# Editing a minibinder against RlpA

The target is the probable endolytic peptidoglycan transglycosylase RlpA from Flavobacterium.

Target sequence: MKTTFLSIALAVSIAVAAQNKQSSPNVDITKEEYTLYMKNAHASYYHDKFNGRKTASGAKFNNSAMTAAHKKFPFGTMLKVTNEINNKFVIVKITDRGPFIKGREIDLTKKAFMKIASNKKSGLVYVTIEILKIK

Starting binder: DKLIKLIEKYYKIQKIFKDIEKYVDKMGDEFLKKAKNEKDAEKFEDKMIKYLNKKYEELKKIAGEDTELVAQELNLYWSRFMAKVEKFLKER

Backbone model:
């Protein structure tokens, strides 16, 4: 499946622009393409004990980096991960495989998770995952 | 006492992970020997997913408050296996 981005990226760009009633300061949102992948995806995060371990991509894991694990996205894929409850988001790079547990979609580094979490004690958040393209 | 029960809990968990490591290494070797194409890789991935989910359910029964920790430890074995699969797919 080479093409997973239909016209969804255009629709997302229009919605973002509509939410920014006044022009966003110096950011041209039309130059960024987003492809909706999934809504209400289960997201959790890695325990700190995994720092320094080798990921499936061969990279050393760092819980303070902006990276994530996903079952299928190619390593290097950039994702926008948004908590719709508080509208906070992070941009993460896929460097690892997982989670394998049924019903779980993405594991974020602790830093990425804590930037978007509504309840930092819960250990999970449900997110919208979008594929960020650079032309 | 509490300490003895905790030691027995972690010993039991450690024993299960030794079995997991053995299985994952064996399956990784079988993958490298037998897989010929992407379809074979998918079959090995499906088998590994099924095995690790079964082991997660076993571990969940004894891990209590450590359930998320054991889930993350299992992901290291998944990641180890997938490193072999990803290398195979790149070379094909």
């Amino acid at each position: 499946m080479k093409t997973t981005f239909l016209s969804i990226a255009l629709a997302v760009s229009i919605a973002v622009a509509a939410q920014n009633k006044q022009s966003s300061p110096n950011v041209d949102i039309t130059k960024e393409e987003y492809t909706l992948y999934m809504k209400n995806a289960h997201a959790s995060y890695y325990h700190d004990k995994f720092n320094g371990r080798k990921t499936a991509s061969g990279a050393k894991f760092n819980n303070s980096a902006m990276t994530a694990a996903h079952k299928k996205f190619p390593f290097g894929t950039m994702l926008k991960v948004t908590n719709e409850i508080n509208n906070k988001f992070v941009i993460v790079k896929i460097t690892d495989r997982g989670p394998f547990i049924k019903g779980r979609e993405i594991d974020l580094t602790k830093k990425a998770f804590m930037k978007i979490a509504s309840n930092k004690k819960s250990g999970l958040v449900y997110v919208t995952i979008e594929i960020l393209k650079i032309k | 006492d509490k300490l003895i029960k905790l030691i027995e809990k972690y010993y039991k968990i450690q024993k299960i992970f030794k079995d997991i490591e053995k299985y994952v290494d064996k399956m990784g070797d079988e993958f490298l020997k037998k897989a010929k194409n992407e379809k074979d890789a998918e079959k090995f991935e499906d088998k590994m997913i099924k095995y690790l989910n079964k082991k997660y359910e076993e571990l969940k029964k004894i891990a209590g408050e450590d359930t998320e920790l054991v889930a993350q430890e299992l992901n290291l074995y998944w990641s180890r296996f997938m490193a072999k699969v990803e290398k195979f797919l790149k070379e094909r």

All structures and changes in binding described here come from computation, not measurement.

1. The first mutant changes binder alanine 83 to asparagine in helix 3, where the alanine only grazes target Ala56. The predicted consequence is that binding holds, so the starting design remains the current lead. Asn83 hydrogen-bonds to the backbone of target Thr55, perhaps gaining no more than it pays to shed water.

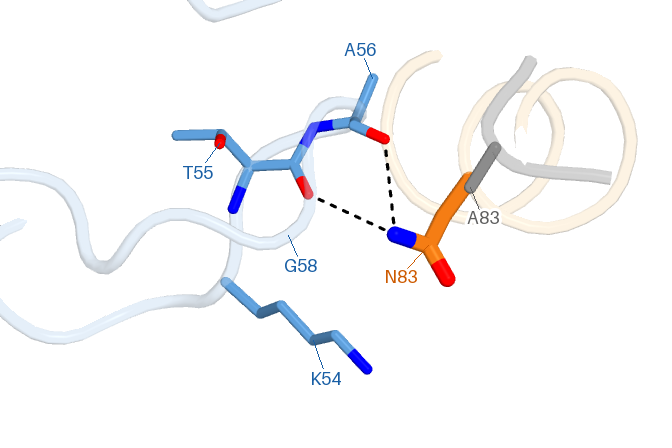
Alanine 83 to asparagine near target Thr55 and Ala56, with the old side chain gray, the new one orange and target residues blue. Here and below, any dashes link polar atoms that lie close in one sampled model; the description keeps to bonds found in a majority of the models.

2. Glutamate 73 to glutamine alters the helix 3 residue that forms a salt bridge with target Lys49. This mutant's predicted affinity stays about level with the current lead's, and it is set aside. Gln73 hydrogen-bonds to the same lysine, which suggests the charge is dispensable.

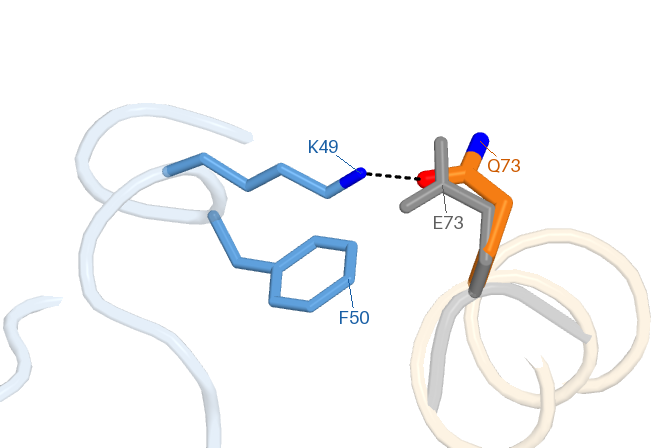
Glutamate 73 to glutamine beside target Lys49 and Phe50.

3. Leucine 52 to phenylalanine replaces a helix 2 side chain resting on target Phe100. Given this edit, the model expects essentially unaltered binding, and the current lead stands. The mutant cannot be placed reliably, so its contacts offer no explanation.

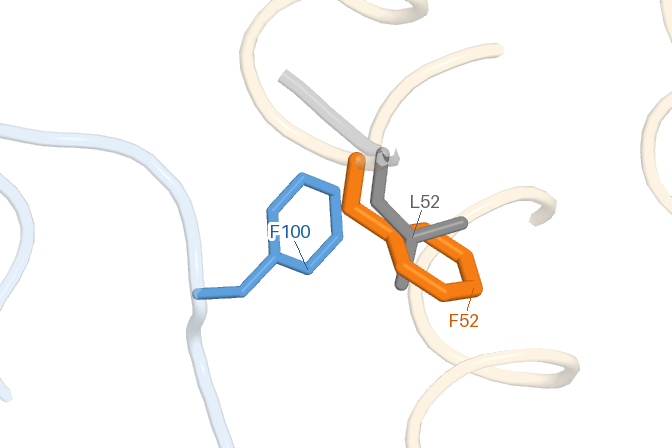
Leucine 52 to phenylalanine beside target Phe100.

4. Glutamate 86 in helix 3 lies against target Phe75 and Arg97, forming a salt bridge with the latter. Try glutamate 86 to lysine, and modelled binding drops. The new arrangement is uncertain, but a positive charge would plausibly repel that arginine.

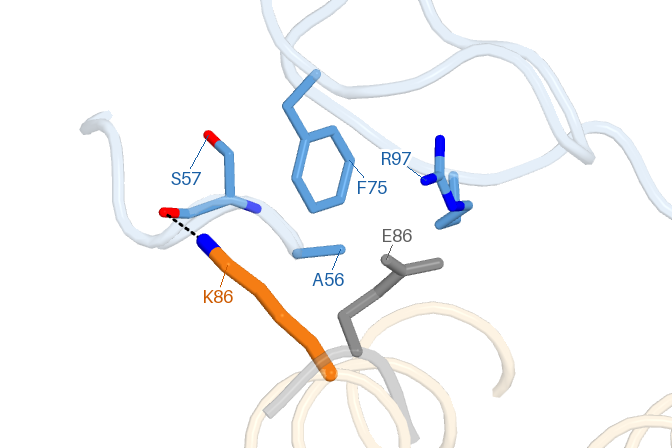
Glutamate 86 to lysine near target Phe75 and Arg97.

5. Tryptophan 78 to phenylalanine changes a helix 3 ring that leans on target Phe100. Set against the current lead, its predicted binding is far superior, and the edit is carried forward. Phe78 touches target Arg97 and Gly98 as well as Phe100, so the smaller ring probably seats better against this loop. Binder Glu45 also gains a salt bridge to target Lys72, and binder Asn53 settles against target Phe100.

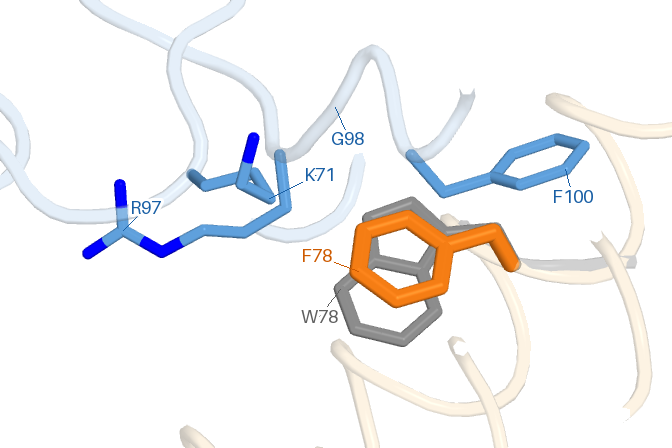
Tryptophan 78 to phenylalanine among target Arg97, Gly98 and Phe100.

6. This mutant combines asparagine 53 to tryptophan with glutamate 68 to aspartate. Binder Asn53 hydrogen-bonds to the backbone of target Phe100 and Lys102, while binder Glu68 pairs with target Arg104. The computed consequence is that binding worsens greatly. No dependable structure emerges. Tryptophan may disrupt the backbone bonds and the shorter aspartate may fall short of the arginine, but their effects cannot be separated.

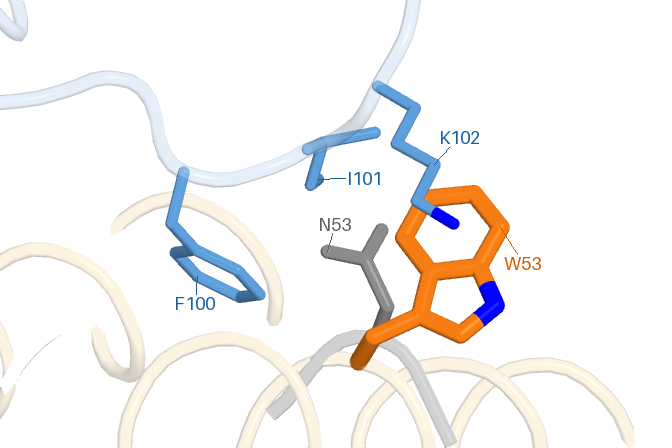
Asparagine 53 to tryptophan beside target Phe100, Ile101 and Lys102.

7. Glutamate 86 to lysine returns, now alongside binder Phe78, with the glutamate still touching target Phe75 and pairing with target Arg97. The mutant's predicted affinity sinks far below the current lead's. Its placement is again unresolved, and charge reversal remains the likely cause.

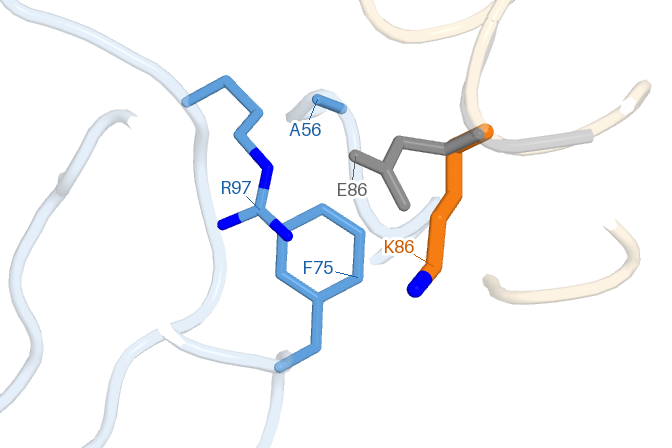
Glutamate 86 to lysine near target Ala56, Phe75 and Arg97.

8. Leucine 52 to valine shortens a binder side chain that meets target Phe100. Given this edit, the model expects greatly diminished binding. Val52 still reaches that ring, and binder Asn75 and Met82 gain contacts with its loop. However, binder Asn53 and Leu74 lose their packing against the ring, and binder Phe78 leaves target Arg97. Leucine's length may therefore help seat the loop for its neighbours.

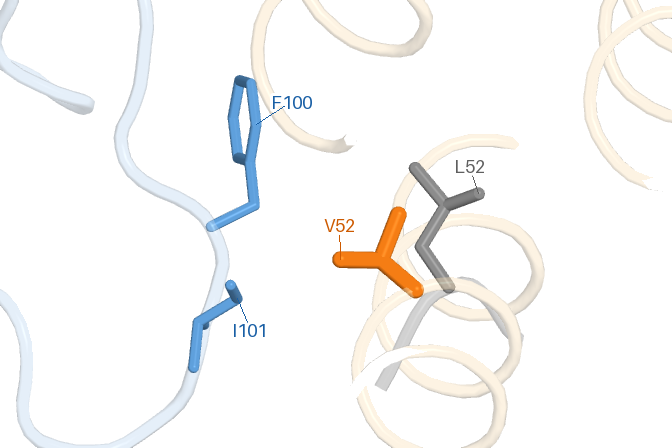
Leucine 52 to valine beside target Phe100 and Ile101.

9. Binder Glu86 offers packing to target Phe75 and a charge to target Arg97. Try glutamate 86 to leucine, and binding falls steeply in the model. The geometry is unreliable, but the loss with a neutral residue suggests that the salt bridge itself matters, beyond any repulsion from lysine.

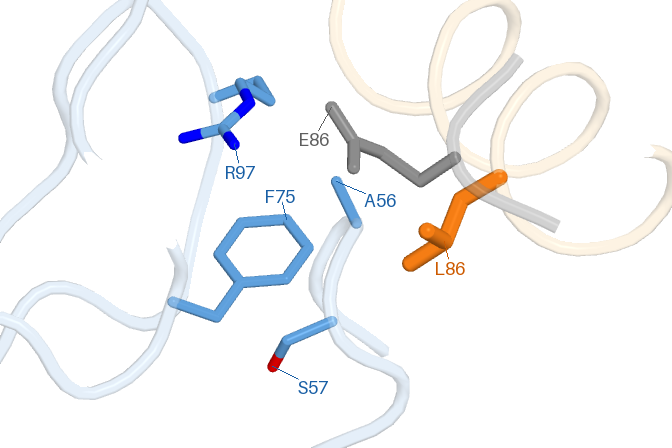
Glutamate 86 to leucine near target Phe75 and Arg97.

10. Leucine 52 to phenylalanine revisits the contact with target Phe100, this time with binder Phe78 present. Compared with the current lead, predicted binding is far inferior, and there is no trustworthy structure to inspect. The same edit was neutral in the starting design, so the repacked interface may leave less room for bulk.

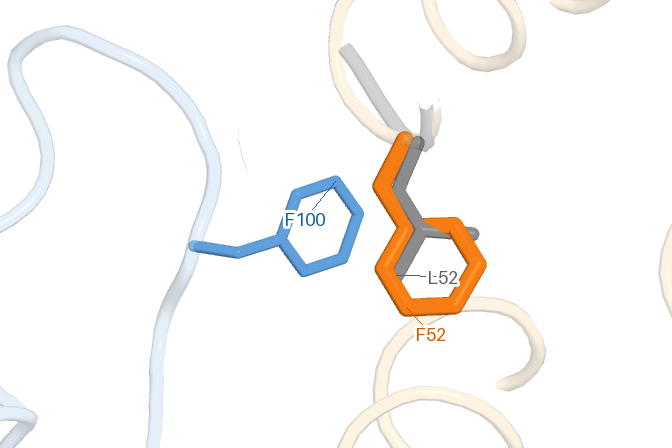
Leucine 52 to phenylalanine next to target Phe100.

11. Alanine 71 to leucine enlarges a helix 3 residue that just brushes target Phe100, Ile101 and Arg104. The predicted consequence is much weaker binding. Leu71 presses on target Ile101, the binder shifts, and its Tyr56 loses a hydrogen bond to target Arg104. The larger side chain probably acts as a wedge.

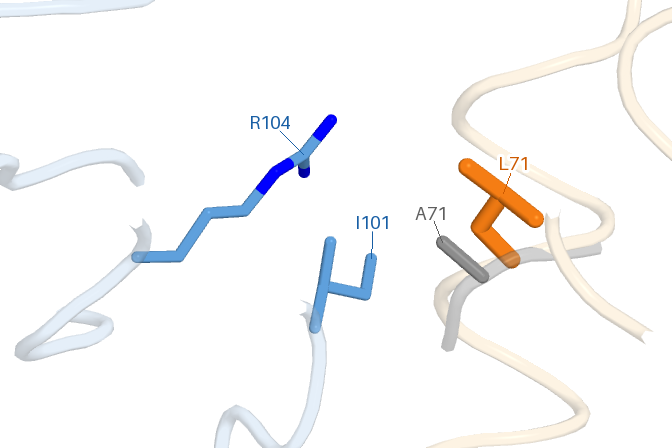
Alanine 71 to leucine beside target Ile101 and Arg104.

12. Asparagine 53 to isoleucine replaces the binder amide that touches target Phe100 and bonds to the target backbone there and at Lys102. This mutant's computed affinity falls far below the current lead's. Ile53 keeps the packing, but its side chain cannot hydrogen-bond, which points to those backbone bonds as asparagine's main contribution.

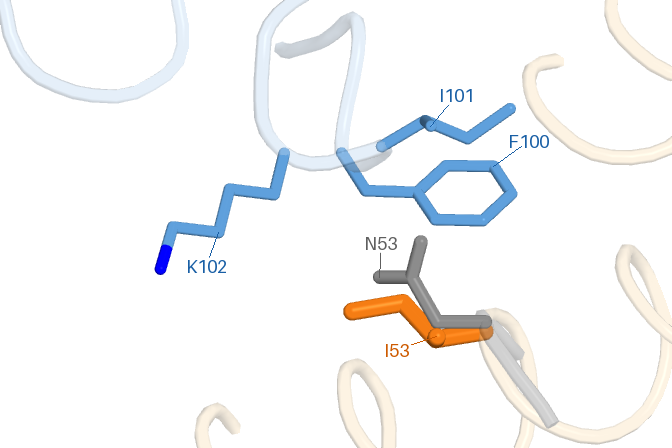
Asparagine 53 to isoleucine beside target Phe100, Ile101 and Lys102.

13. Leucine 76 to phenylalanine changes a helix 3 residue lying against target Phe50 and Arg53. Given this edit, the model expects greatly improved binding, and the mutant becomes the current lead. Phe76 keeps both contacts and adds target Tyr46 and Phe61, apparently filling an aromatic pocket more completely. Binder Asn75 gains a hydrogen bond to target Tyr46, while binder Glu73 loses its salt bridge to target Lys49 and meets target Phe50.

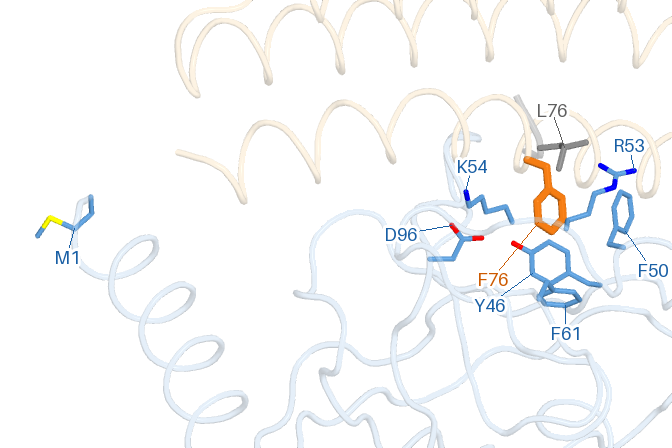
Leucine 76 to phenylalanine among target Tyr46, Phe50, Arg53 and Phe61.

14. Binder Asn53 holds the target backbone at Phe100 and Lys102, and binder Met82 rests on target Arg97. Try asparagine 53 to tyrosine with methionine 82 to tyrosine, and modelled binding drops sharply. The complex is too uncertain to read. Lost backbone bonds would fit the other edits at position 53, though either tyrosine could contribute.

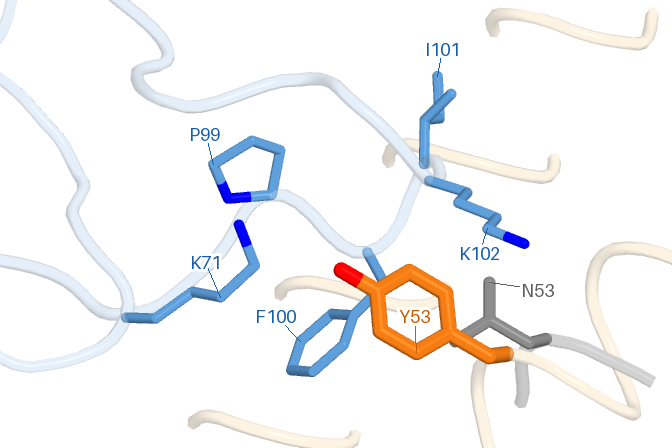
Asparagine 53 to tyrosine near target Pro99, Phe100, Ile101 and Lys102.

15. Leucine 69 to serine comes with alanine 83 to isoleucine, both in helix 3. The leucine covers target His47, Lys49 and Phe50, and the alanine sits against target Ala56. Set against the current lead, predicted binding is inferior. Ser69 hydrogen-bonds to target Lys49, and Ile83 spreads across target Lys54, Thr55 and Ala56. The cost could be lost packing at 69, crowding at 83, or both.

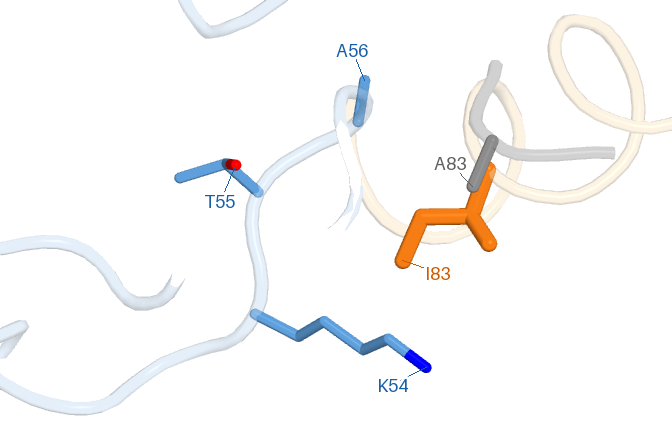
Alanine 83 to isoleucine beside target Lys54, Thr55 and Ala56.

16. This mutant joins glutamate 45 to valine with glutamate 73 to phenylalanine. Binder Glu45, in helix 2, now only skims target Lys71 and Lys72, while binder Glu73 touches target Phe50 and pairs with target Arg53. The predicted consequence is far worse binding. Val45 makes no lasting contact, and Phe73 lies on target Lys49 and Phe50 without the salt bridge. Although binder Gln72 gains packing against target His47, binder Asn75 and Phe76 both lose target Tyr46, and Phe76 also loses target Phe61. The new ring may disturb the aromatic pocket, but neither edit is tested alone.

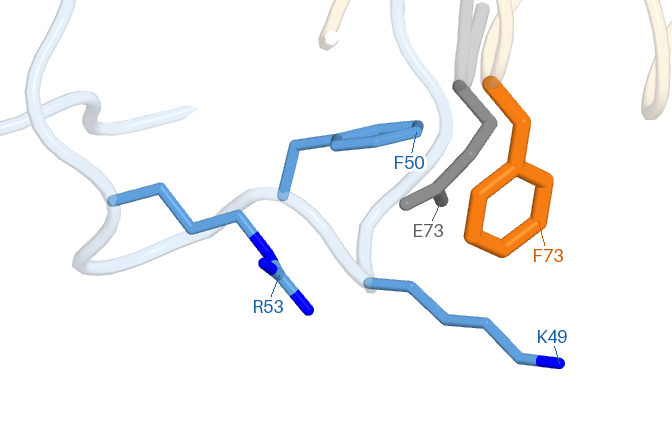
Glutamate 73 to phenylalanine near target Lys49, Phe50 and Arg53.

17. Leucine 6 to lysine accompanies glutamine 72 to asparagine. Binder Leu6, in helix 1, has no persistent target contact. Binder Gln72 touches target Tyr46 and Phe50 and hydrogen-bonds to the backbone of target Tyr45 and His47. The mutant's predicted affinity rises above the current lead's, and both edits are kept. Lys6 likewise makes no stable contact, while Asn72 retains everything but the bond to target Tyr45. These contacts do not explain the gain, and neither edit can take sole credit.

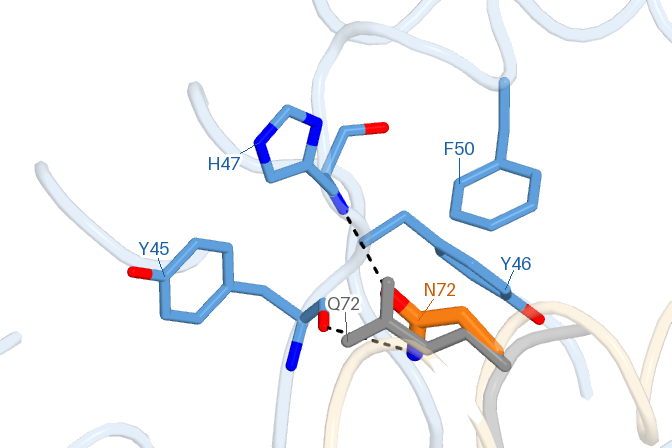
Glutamine 72 to asparagine among target Tyr45, Tyr46, His47 and Phe50.

The best design overall carries leucine 6 to lysine, glutamine 72 to asparagine, leucine 76 to phenylalanine and tryptophan 78 to phenylalanine. It is predicted to bind far better than the starting design.

Final binder: DKLIKKIEKYYKIQKIFKDIEKYVDKMGDEFLKKAKNEKDAEKFEDKMIKYLNKKYEELKKIAGEDTELVANELNFYFSRFMAKVEKFLKER

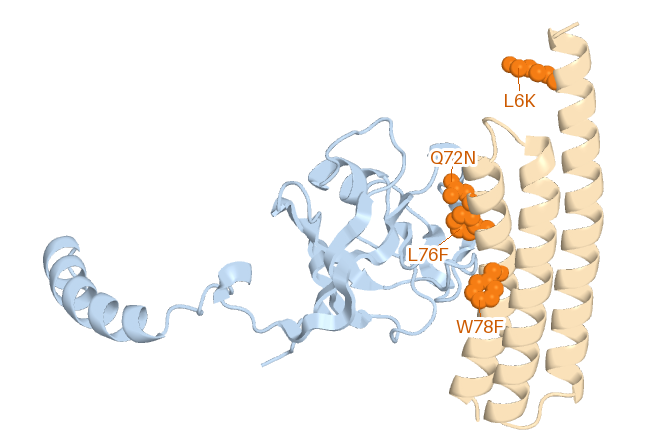
The final complex, with the target pale blue, the binder pale orange and the side chains that differ from the start as orange spheres.

Against this target, the predictions favor two phenylalanines on binder helix 3. The one at 76 sits among target Tyr46, Phe50, Arg53 and Phe61, and the one at 78 lies along the target loop from Arg97 to Phe100. Fit seems to count for more than size, since one replaces a smaller residue and the other a larger one. Around that loop, the predictions favor leucine at binder position 52, a backbone-bonding asparagine at 53, a small residue at 71, and glutamate at 86 facing target Arg97. Support for binder Glu68, Leu69, Asn72, Met82 and a polar residue at 73 is less direct, resting on paired edits.

The changes to avoid, by these predictions, are hydrophobic or aromatic residues at 53, bulk at 71, loss of the negative charge at 86 and, once binder Phe78 is in place, a smaller or larger side chain at 52.